Student: The target is a Gp49 family protein from Pasteurella, possibly just one domain of it. Where does the antibody Fv meet it?

Tutor: At a site combining helices, a strand and loops, largely near the target's N-terminus. All structures and outcomes here are model predictions, so experiments might show something different.

Student: The target sequence is: MKNYLTKEYLESLVVKTEYHRLTQSLTVCVLTLKNGFEVLGQSAVADPNNYNQEIGENIAYEDAFGKIWQLEGYFLKTKISKNQ

The starting Fv, numbered sequentially along each chain, is: VH: EVQLQESGPSLVKPSQTLSLTCSVTGDSVTSGSWSWIRKFPGNKLEYMGYIIPAGNVFYHPSLKSRISITRDTSKNQYYLQLNSVTTEDTATYYCASTSRAVWGAGTTVTVSS VL: DIVLTQSPATLSVTPGDSVSLSCRASQSVGIELHWYQQKSHESPRLLIKYISESVSGIPSRFSGSGSGTDFTLSINSVETEDFGMYFCQQDWKNPRTFGGGTKLEIK

Co-folded model of the target and the binder:
Amino acid sequence: MKNYLTKEYLESLVVKTEYHRLTQSLTVCVLTLKNGFEVLGQSAVADPNNYNQEIGENIAYEDAFGKIWQLEGYFLKTKISKNQ
Amino acid sequence: EVQLQESGPSLVKPSQTLSLTCSVTGDSVTSGSWSWIRKFPGNKLEYMGYIIPAGNVFYHPSLKSRISITRDTSKNQYYLQLNSVTTEDTATYYCASTSRAVWGAGTTVTVSS
Amino acid sequence: DIVLTQSPATLSVTPGDSVSLSCRASQSVGIELHWYQQKSHESPRLLIKYISESVSGIPSRFSGSGSGTDFTLSINSVETEDFGMYFCQQDWKNPRTFGGGTKLEIK
């Protein structure tokens, strides 16, 4: 077991990516992880005329992915603390 | 042991589409991240993009309007398609798994009339 | 984009010299900084991963250090087989990027 996280490891945990345009301004990304947990990310523009699907999806993905770092960081810390 | 091999044309005319194939052996194309990287004359490297196990693709922004990376699980291959090429796309193209430190031998593509 | 600036662009040395190659990132890259060697007519070869982690089959004279935005590849007692191009590369943010390279050449 490594005592640190890498981006490639976290990318390997994602088994499904979904995008949903919930309003004219709002894109949501749902990442489903190997254990079935779902993580939500979002992107919004102030003016709907500035909406770009591809940019919005990328931002929403990165928002969701950032939360995986926190979740896995907490999990790793918990595992290390139990193995002392 | 993982091995990668590029295949495709060595000469493409300007404005046409460059299509390259990477054949993967020793691992599943769906179990890792797989990349396309090119080296220009003058020894500059560009990370063109990559595909992750979930199927998401990530492209260099300068190529985003012209590039496509896809895979075929039944053939265990992944592909590069680069549209509307110019002489500035002349380079040696590599497929790679950078995390596994495995690279193809590279294929030189010249864009010329 | 995270820009990786390598210096010097060219480094001329005599075999047996010890050298340091610099890579400066335009923003933090966490631990996702790797070093590659590329000799003429060869594919890039990974030397150091995650700033300082050794790679199997790479001579111990290669080592990496740094943190945040400033990174160094060190070559202790350069050998004739070490001449070629050296690149740093980051995976922290998309797009993934390479540095512009340092050419290590014989004096």
């Amino acid at each position: 077991m490594k005592n640190y996280l890498t981006k490639e490891y976290l990318e390997s945990l994602v088994v499904k990516t979904e995008y949903h345009r919930l309003t004219q301004s709002l894109t949501v990304c749902v990442l489903t992880l190997k254990n079935g947990f779902e993580v939500l990310g979002q992107s919004a523009v102030a003016d709907p005329n500035n909406y770009n699907q591809e940019i919005g999806e990328n931002i929403a993905y990165e928002d969701a992915f950032g939360k995986i770092w926190q979740l896995e960081g907490y999990f790793l810390k918990t595992k290390i603390s139990k193995n002392q | 042991e993982v091995q990668l091999q590029e295949s495709g044309p060595s000469l493409v005319k300007p404005s046409q589409t460059l299509s390259l194939t990477c054949s993967v052996t020793g691992d599943s194309v769906t179990s890792g991240s797989w990349s396309w990287i090119r080296k220009f004359p003058g020894n500059k490297l560009e990370y063109m993009g990559y595909i992750i196990p979930a199927g998401n693709v990530f492209y260099h922004p300068s190529l985003k309007s012209r590039i496509s990376i896809t895979r075929d699980t039944s053939k265990n291959q992944y592909y590069l398609q680069l549209n509307s090429v110019t002489t500035e796309d002349t380079a040696t193209y590599y497929c790679a798994s950078t995390s596994r430190a495995v690279w193809g031998a590279g294929t030189t593509v010249t864009v010329s009339s | 984009d995270i820009v990786l600036t390598q210096s010097p662009a060219t480094l001329s040395v005599t075999p047996g010299d010890s050298v340091s190659l610099s890579c400066r990132a335009s923003q933090s890259v966490g631990i996702e900084l790797h070093w590659y060697q590329q000799k003429s007519h060869e594919s890039p070869r990974l030397l150091i991963k995650y700033i300082s982690e050794s790679v199997s089959g790479i001579p111990s004279r290669f080592s990496g250090s740094g943190s945040g935005t400033d990174f160094t590849l060190s070559i202790n007692s350069v050998e004739t087989e070490d001449f070629g191009m050296y690149f740093c590369q980051q995976d922290w943010k998309n797009p993934r990027t390479f540095g512009g390279g340092t050419k290590l050449e014989i004096k």

The first round puts leucine in place of heavy-chain Ile52, leucine in place of heavy-chain Thr98 and threonine in place of light-chain Asn94. Better, worse or a tie?

Tutor: Predicted worse, so the starting Fv remains the parent sequence, the one we build on. Heavy-chain Ile52 rests against target Glu11, while the other two make little or no contact. The variant has no reliable modelled pose, so contacts cannot assign blame.

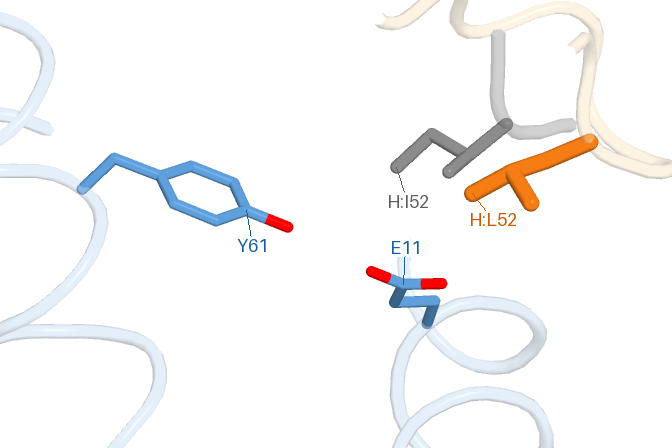
Leucine in place of heavy-chain Ile52 near target Glu11 and Tyr61, with the old side chain gray, the new one orange and target residues blue. In every panel, a dashed line is a polar contact in that particular model; the text goes by what most predictions agree on, which may be fewer bonds.

Student: Does glutamine in place of heavy-chain Asn56 make a weaker predicted binder?

Tutor: Not weaker, just about equivalent in the model, so the parent sequence stays. Asparagine hydrogen-bonds to target Thr17. The longer glutamine keeps that bond, adds one to target Tyr19 and reaches target Tyr61, without evident benefit.

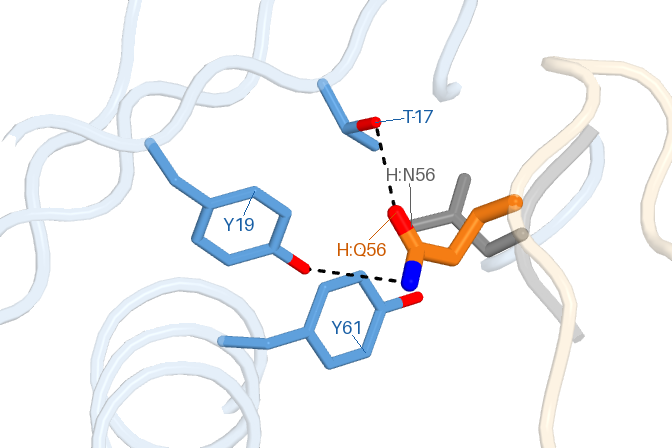
Glutamine in place of heavy-chain Asn56, with target Thr17, Tyr19 and Tyr61.

Student: With glutamate in place of heavy-chain Arg100 and aspartate in place of light-chain Ile31, is binding expected to be tighter than the parent sequence's?

Tutor: No; predicted binding is weaker, and both are dropped. Light-chain Ile31 lies against target Tyr4, a contact aspartate loses, plausibly because a small charged group suits the ring poorly. Heavy-chain 100 also loses its faint contact with target Glu8 and now shares its charge, so either substitution could be responsible.

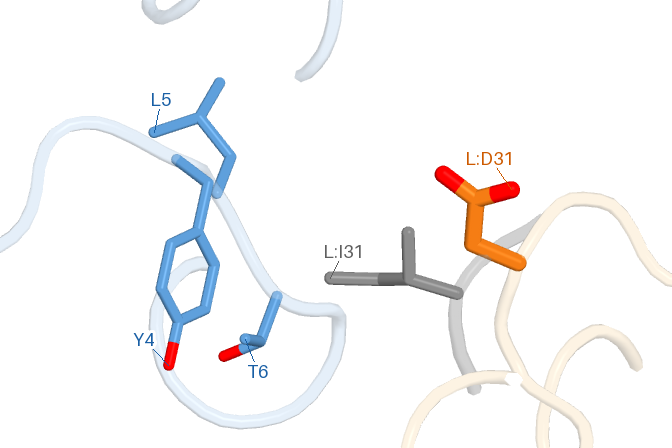
Aspartate in place of light-chain Ile31, with target Tyr4, Leu5 and Thr6.

Student: Take threonine in place of heavy-chain Asn56, and glutamine in place of both light-chain Asp91 and Lys93. Does that variant hold on more tightly?

Tutor: Seemingly not; its predicted grip stays similar, and none is kept. Threonine preserves the hydrogen bond to target Thr17 with less packing, while both light-chain positions only graze the target before and after.

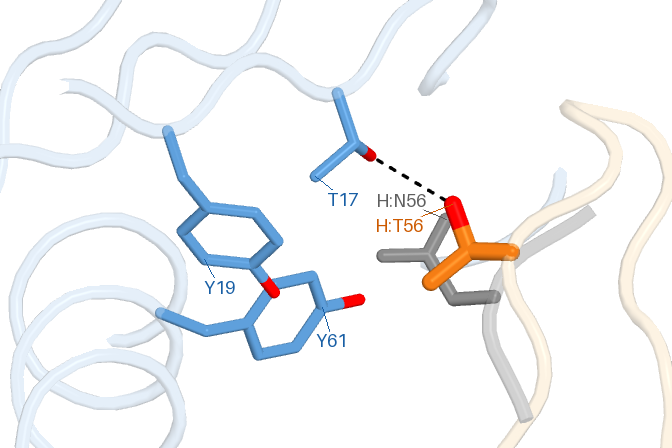
Threonine in place of heavy-chain Asn56, with target Thr17, Tyr19 and Tyr61.

Student: How would you rate threonine in place of light-chain Asp91 with phenylalanine in place of light-chain Trp92: better, worse or tied?

Tutor: Better, by prediction, and this becomes the parent sequence. Phenylalanine keeps the backbone hydrogen bond to target Lys7 but gives up tryptophan's contact with target Trp69. Threonine, like aspartate, merely brushes target Lys7. These contacts don't explain the gain.

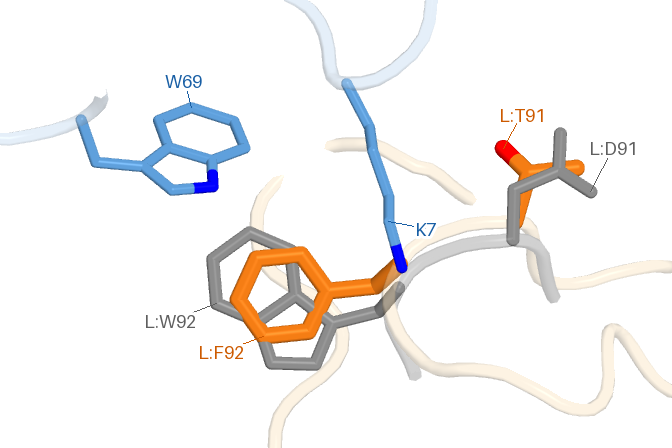
Phenylalanine in place of light-chain Trp92 and threonine in place of light-chain Asp91, with target Lys7 and Trp69.

Student: Next come glutamine in place of heavy-chain Ile52, serine in place of heavy-chain Ala54 and aspartate in place of light-chain Thr91. Is that a weaker binder?

Tutor: Yes, a weaker predicted binder, so it is discarded. Glutamine still lies against target Glu11 and adds hydrogen bonds to it and target Tyr61. Serine retains contact with target Val14 and Val15 and bonds to target Thr17. Burying polar groups means shedding water, a cost these bonds may not repay, but undoing the previous round's threonine could also matter.

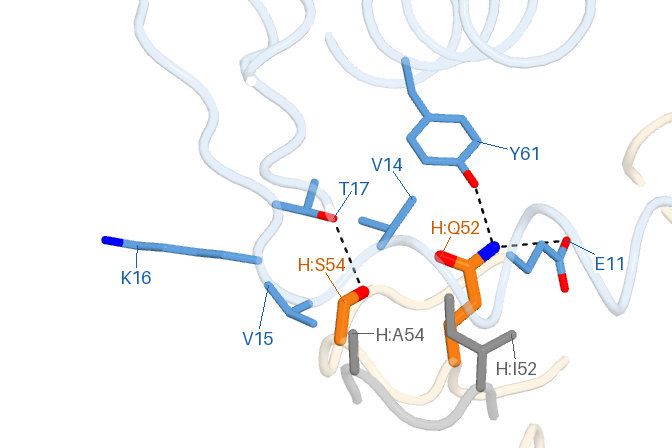
Serine in place of heavy-chain Ala54 and glutamine in place of heavy-chain Ile52, with target Glu11, Val14, Val15, Thr17 and Tyr61.

Student: Consider threonine in place of heavy-chain Val57, tyrosine in place of heavy-chain Ser99 and aspartate in place of light-chain Tyr50. Does this bind more tightly than the parent sequence?

Tutor: Yes, it is predicted to bind more tightly, and all three carry forward. Light-chain 50 trades packing against target Thr6 for a salt bridge to target Lys2 and a hydrogen bond to target Tyr4, natural partners for a carboxylate. Heavy-chain 99, already bonded to target Glu8, now packs against it and bonds through its backbone. Heavy-chain 57 makes no lasting contact either way. The salt bridge is an attractive explanation, but this round doesn't isolate it.

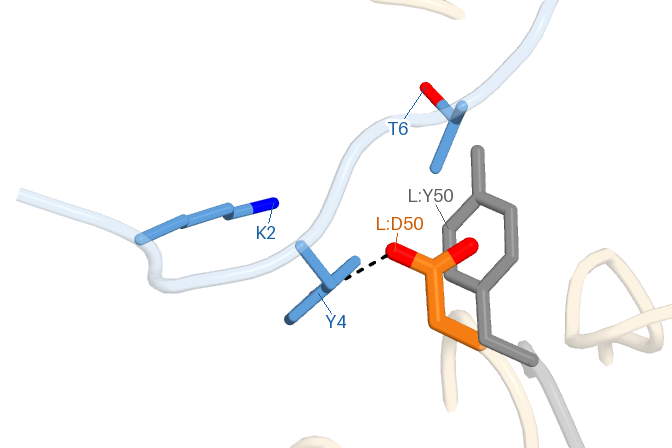
Aspartate in place of light-chain Tyr50, with target Lys2, Tyr4 and Thr6.

Student: Does the hold tighten with tyrosine in place of both heavy-chain Pro53 and Thr98, plus valine in place of light-chain Ile31?

Tutor: Seemingly not; the modelled grip loosens, and the parent sequence stands. Heavy-chain 53 shifts from target Ser12 to Val15, and neighbouring heavy-chain Ala54 loses its backbone hydrogen bond to target Val14. Heavy-chain 98 exchanges a hydrogen bond to target Glu8 for packing. The smaller valine still reaches target Tyr4 but no longer Thr6. Any of these losses could contribute.

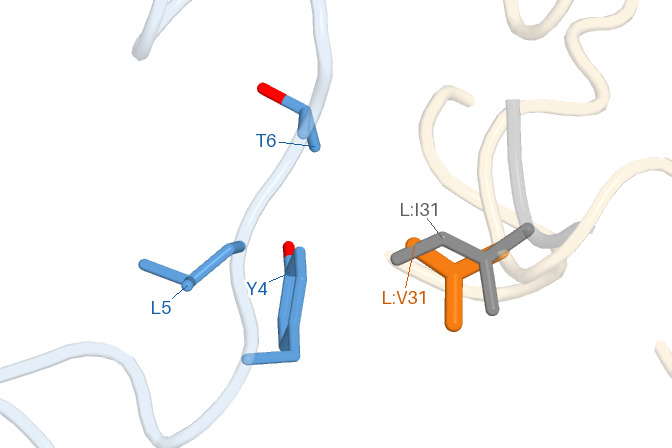
Valine in place of light-chain Ile31, with target Tyr4, Leu5 and Thr6.

Student: Asparagine in place of light-chain His34: better, worse or a tie?

Tutor: Far better in the prediction, and it joins the parent sequence. Neither side chain touches the target consistently, and a new contact between heavy-chain Pro53 and target Val15 hardly explains so large a gain. Perhaps the smaller residue helps the binding loops settle.

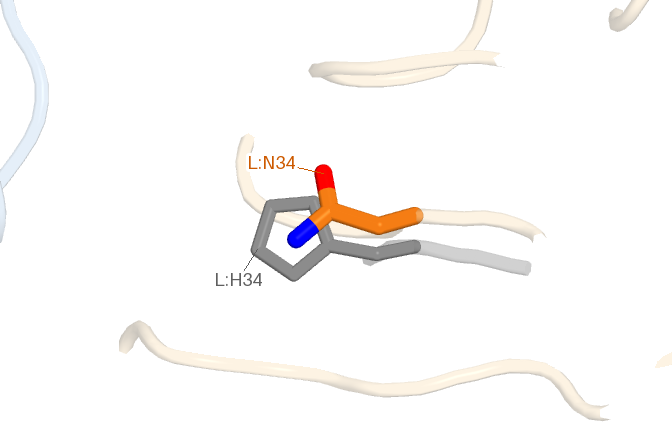
Asparagine in place of light-chain His34, with no target residue close enough to draw.

Student: I wonder whether glutamine in place of heavy-chain Pro53 weakens binding.

Tutor: Yes, predicted binding is far weaker, so proline stays. It nestles against target Ser12 and Val15, which glutamine only skims. Heavy-chain Ile52 also loses its packing against target Val14, and heavy-chain Ala54 its backbone bond there. Since tyrosine at this position accompanies the loss of that same bond, proline's rigid ring probably shapes the loop.

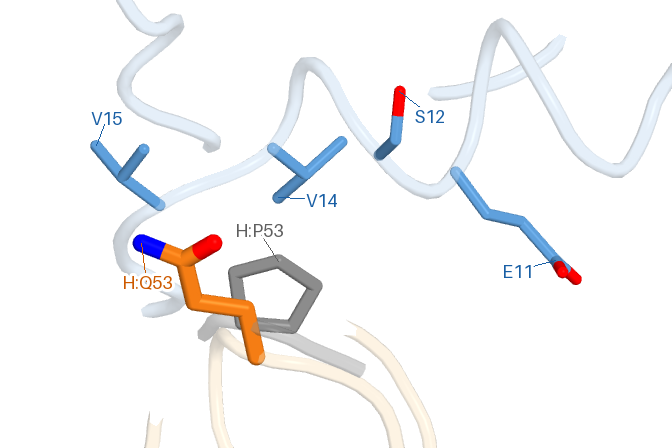
Glutamine in place of heavy-chain Pro53, with target Glu11, Ser12, Val14 and Val15.

Student: Does tryptophan in place of light-chain Glu32 give tighter binding than the parent sequence?

Tutor: No; computed binding is far weaker, and it is dropped. Glutamate lies along target Thr6 and Lys7 and hydrogen-bonds to the backbone of target Lys7 and Glu8, despite the latter's like charge. The variant cannot be placed with confidence; presumably a bulky ring can neither fit nor accept those bonds.

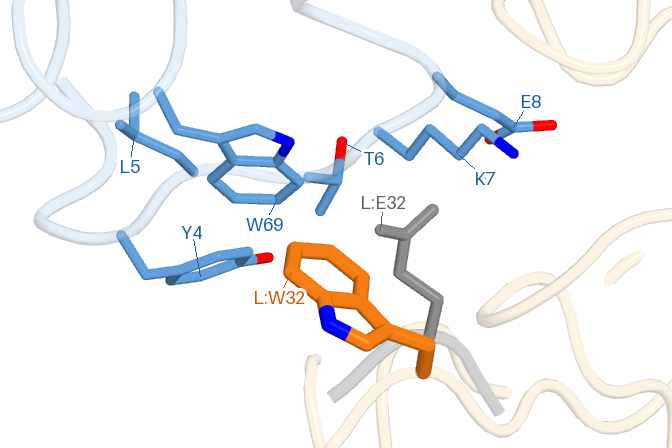
Tryptophan in place of light-chain Glu32, laid onto the parent sequence's pose, with target Thr6, Lys7, Glu8 and Trp69.

Student: With aspartate in place of both light-chain Glu32 and Asn94, does the Fv hold on more tightly?

Tutor: Seemingly not; its predicted grip loosens greatly, and neither is kept. Light-chain Asp32 retains the charge but loses the backbone bonds, suggesting that reach matters. Light-chain 94, previously marginal, gains a salt bridge to target Lys7 but sits near the like-charged target Glu11, so it may share the blame.

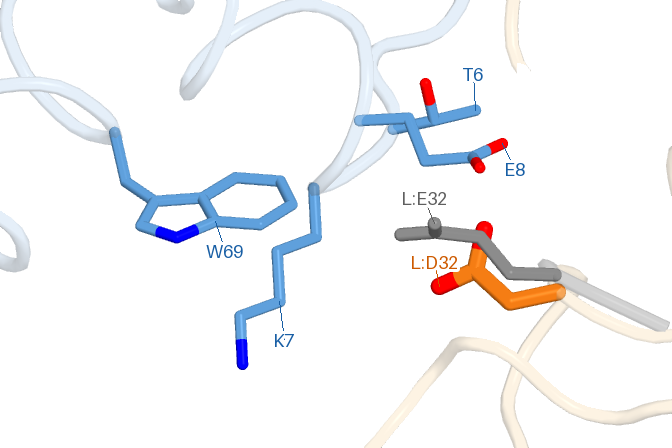
Aspartate in place of light-chain Glu32, with target Thr6, Lys7, Glu8 and Trp69.

Student: Is lysine in place of light-chain Glu32, with aspartate in place of light-chain Glu53, better, worse or tied?

Tutor: Far worse, as predicted, leaving the parent sequence unchanged. Lysine might seem a good partner for target Glu8, but it cannot accept hydrogen bonds from the backbone. Shortening light-chain Glu53 may also disturb its packing against target Tyr4. Without a dependable pose, both explanations are inferences.

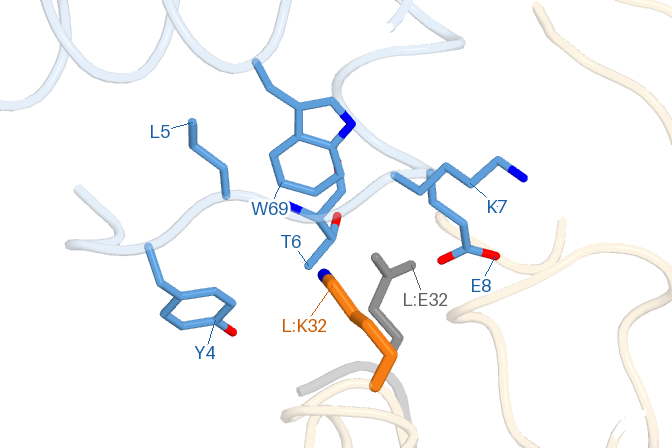
Lysine in place of light-chain Glu32, laid onto the parent sequence's pose, with target Tyr4, Thr6, Lys7 and Glu8.

Student: Would leucine in place of heavy-chain Ile52, serine in place of heavy-chain Tyr99 and threonine in place of light-chain Asp50 make a weaker binder?

Tutor: Yes, a far weaker one in the model, so none carries forward. Leucine keeps contact with target Glu11 but loses Val14; serine keeps target Glu8 but loses Tyr9. Threonine still touches target Tyr4, but without the hydrogen bond, and the salt bridge to target Lys2 disappears. That lysine now lies near light-chain Lys49, so repulsion may compound the losses.

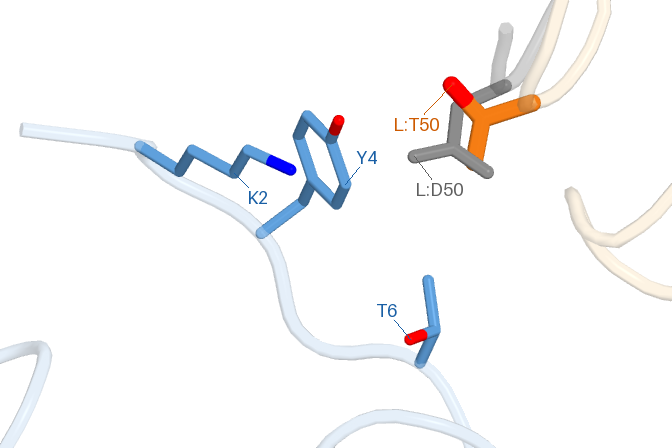
Threonine in place of light-chain Asp50, with target Lys2, Tyr4 and Thr6.

Student: With arginine in place of heavy-chain Ala54, is binding tighter than the parent sequence's?

Tutor: No; predicted binding is far weaker, and alanine stays. It tucks against target Val14, Val15 and Lys16, close enough to bond backbone to backbone with target Val14. The variant has no trustworthy pose, but arginine is probably too large there, and target Lys16 may repel it.

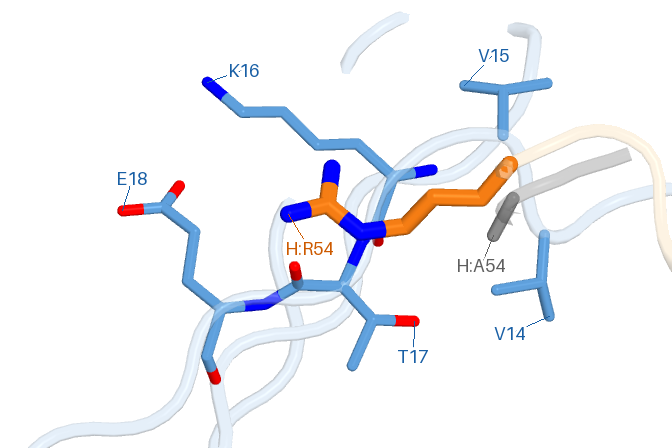
Arginine in place of heavy-chain Ala54, laid onto the parent sequence's pose, with target Val14, Val15, Lys16 and Thr17.

Student: Which design comes out best overall?

Tutor: The one from the light-chain Asn34 round, predicted to bind far better than the start. It also carries heavy-chain Thr57 and Tyr99 and light-chain Asp50, Thr91 and Phe92. Its sequence is: VH: EVQLQESGPSLVKPSQTLSLTCSVTGDSVTSGSWSWIRKFPGNKLEYMGYIIPAGNTFYHPSLKSRISITRDTSKNQYYLQLNSVTTEDTATYYCASTYRAVWGAGTTVTVSS VL: DIVLTQSPATLSVTPGDSVSLSCRASQSVGIELNWYQQKSHESPRLLIKDISESVSGIPSRFSGSGSGTDFTLSINSVETEDFGMYFCQQTFKNPRTFGGGTKLEIK

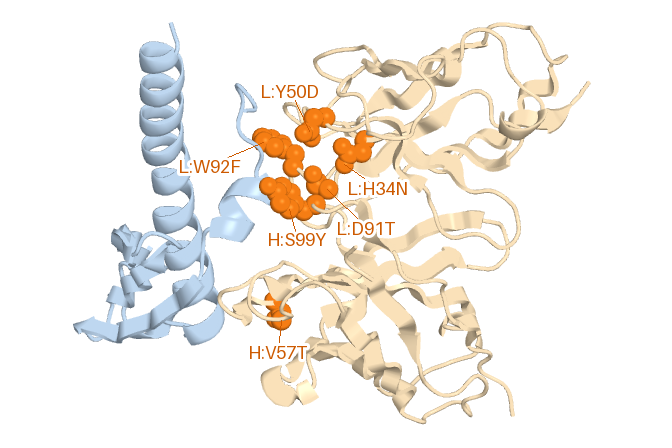
The final complex, with the target pale blue, the binder pale orange and side chains that differ from the start as orange spheres.

Student: What does this target want from a binder?

Tutor: In the light chain, the predictions favor glutamate at 32, long enough to reach the backbone of target Lys7 and Glu8. They also favor a design with aspartate at 50 facing target Lys2 and Tyr4, hydrophobic isoleucine at 31 against that tyrosine, and asparagine at 34 behind the interface. Light-chain Lys49 and Arg96 supply positive charge for target Glu8, the arginine also bridging to target Glu11.

In the heavy chain, they favor compact, nonpolar Ile52, Pro53 and Ala54 against the target stretch from Glu11 to Lys16. Heavy-chain Tyr50 and Thr98 hydrogen-bond to target Glu11 and Glu8 respectively, and heavy-chain Tyr99 covers target Glu8 and Tyr9. Heavy-chain 56 appears to tolerate several neutral polar side chains that bond to target Thr17.

The predictions argue against replacing light-chain Glu32 or heavy-chain Pro53, putting a large charged residue at heavy-chain 54, or assuming that extra hydrogen bonds alone improve a design.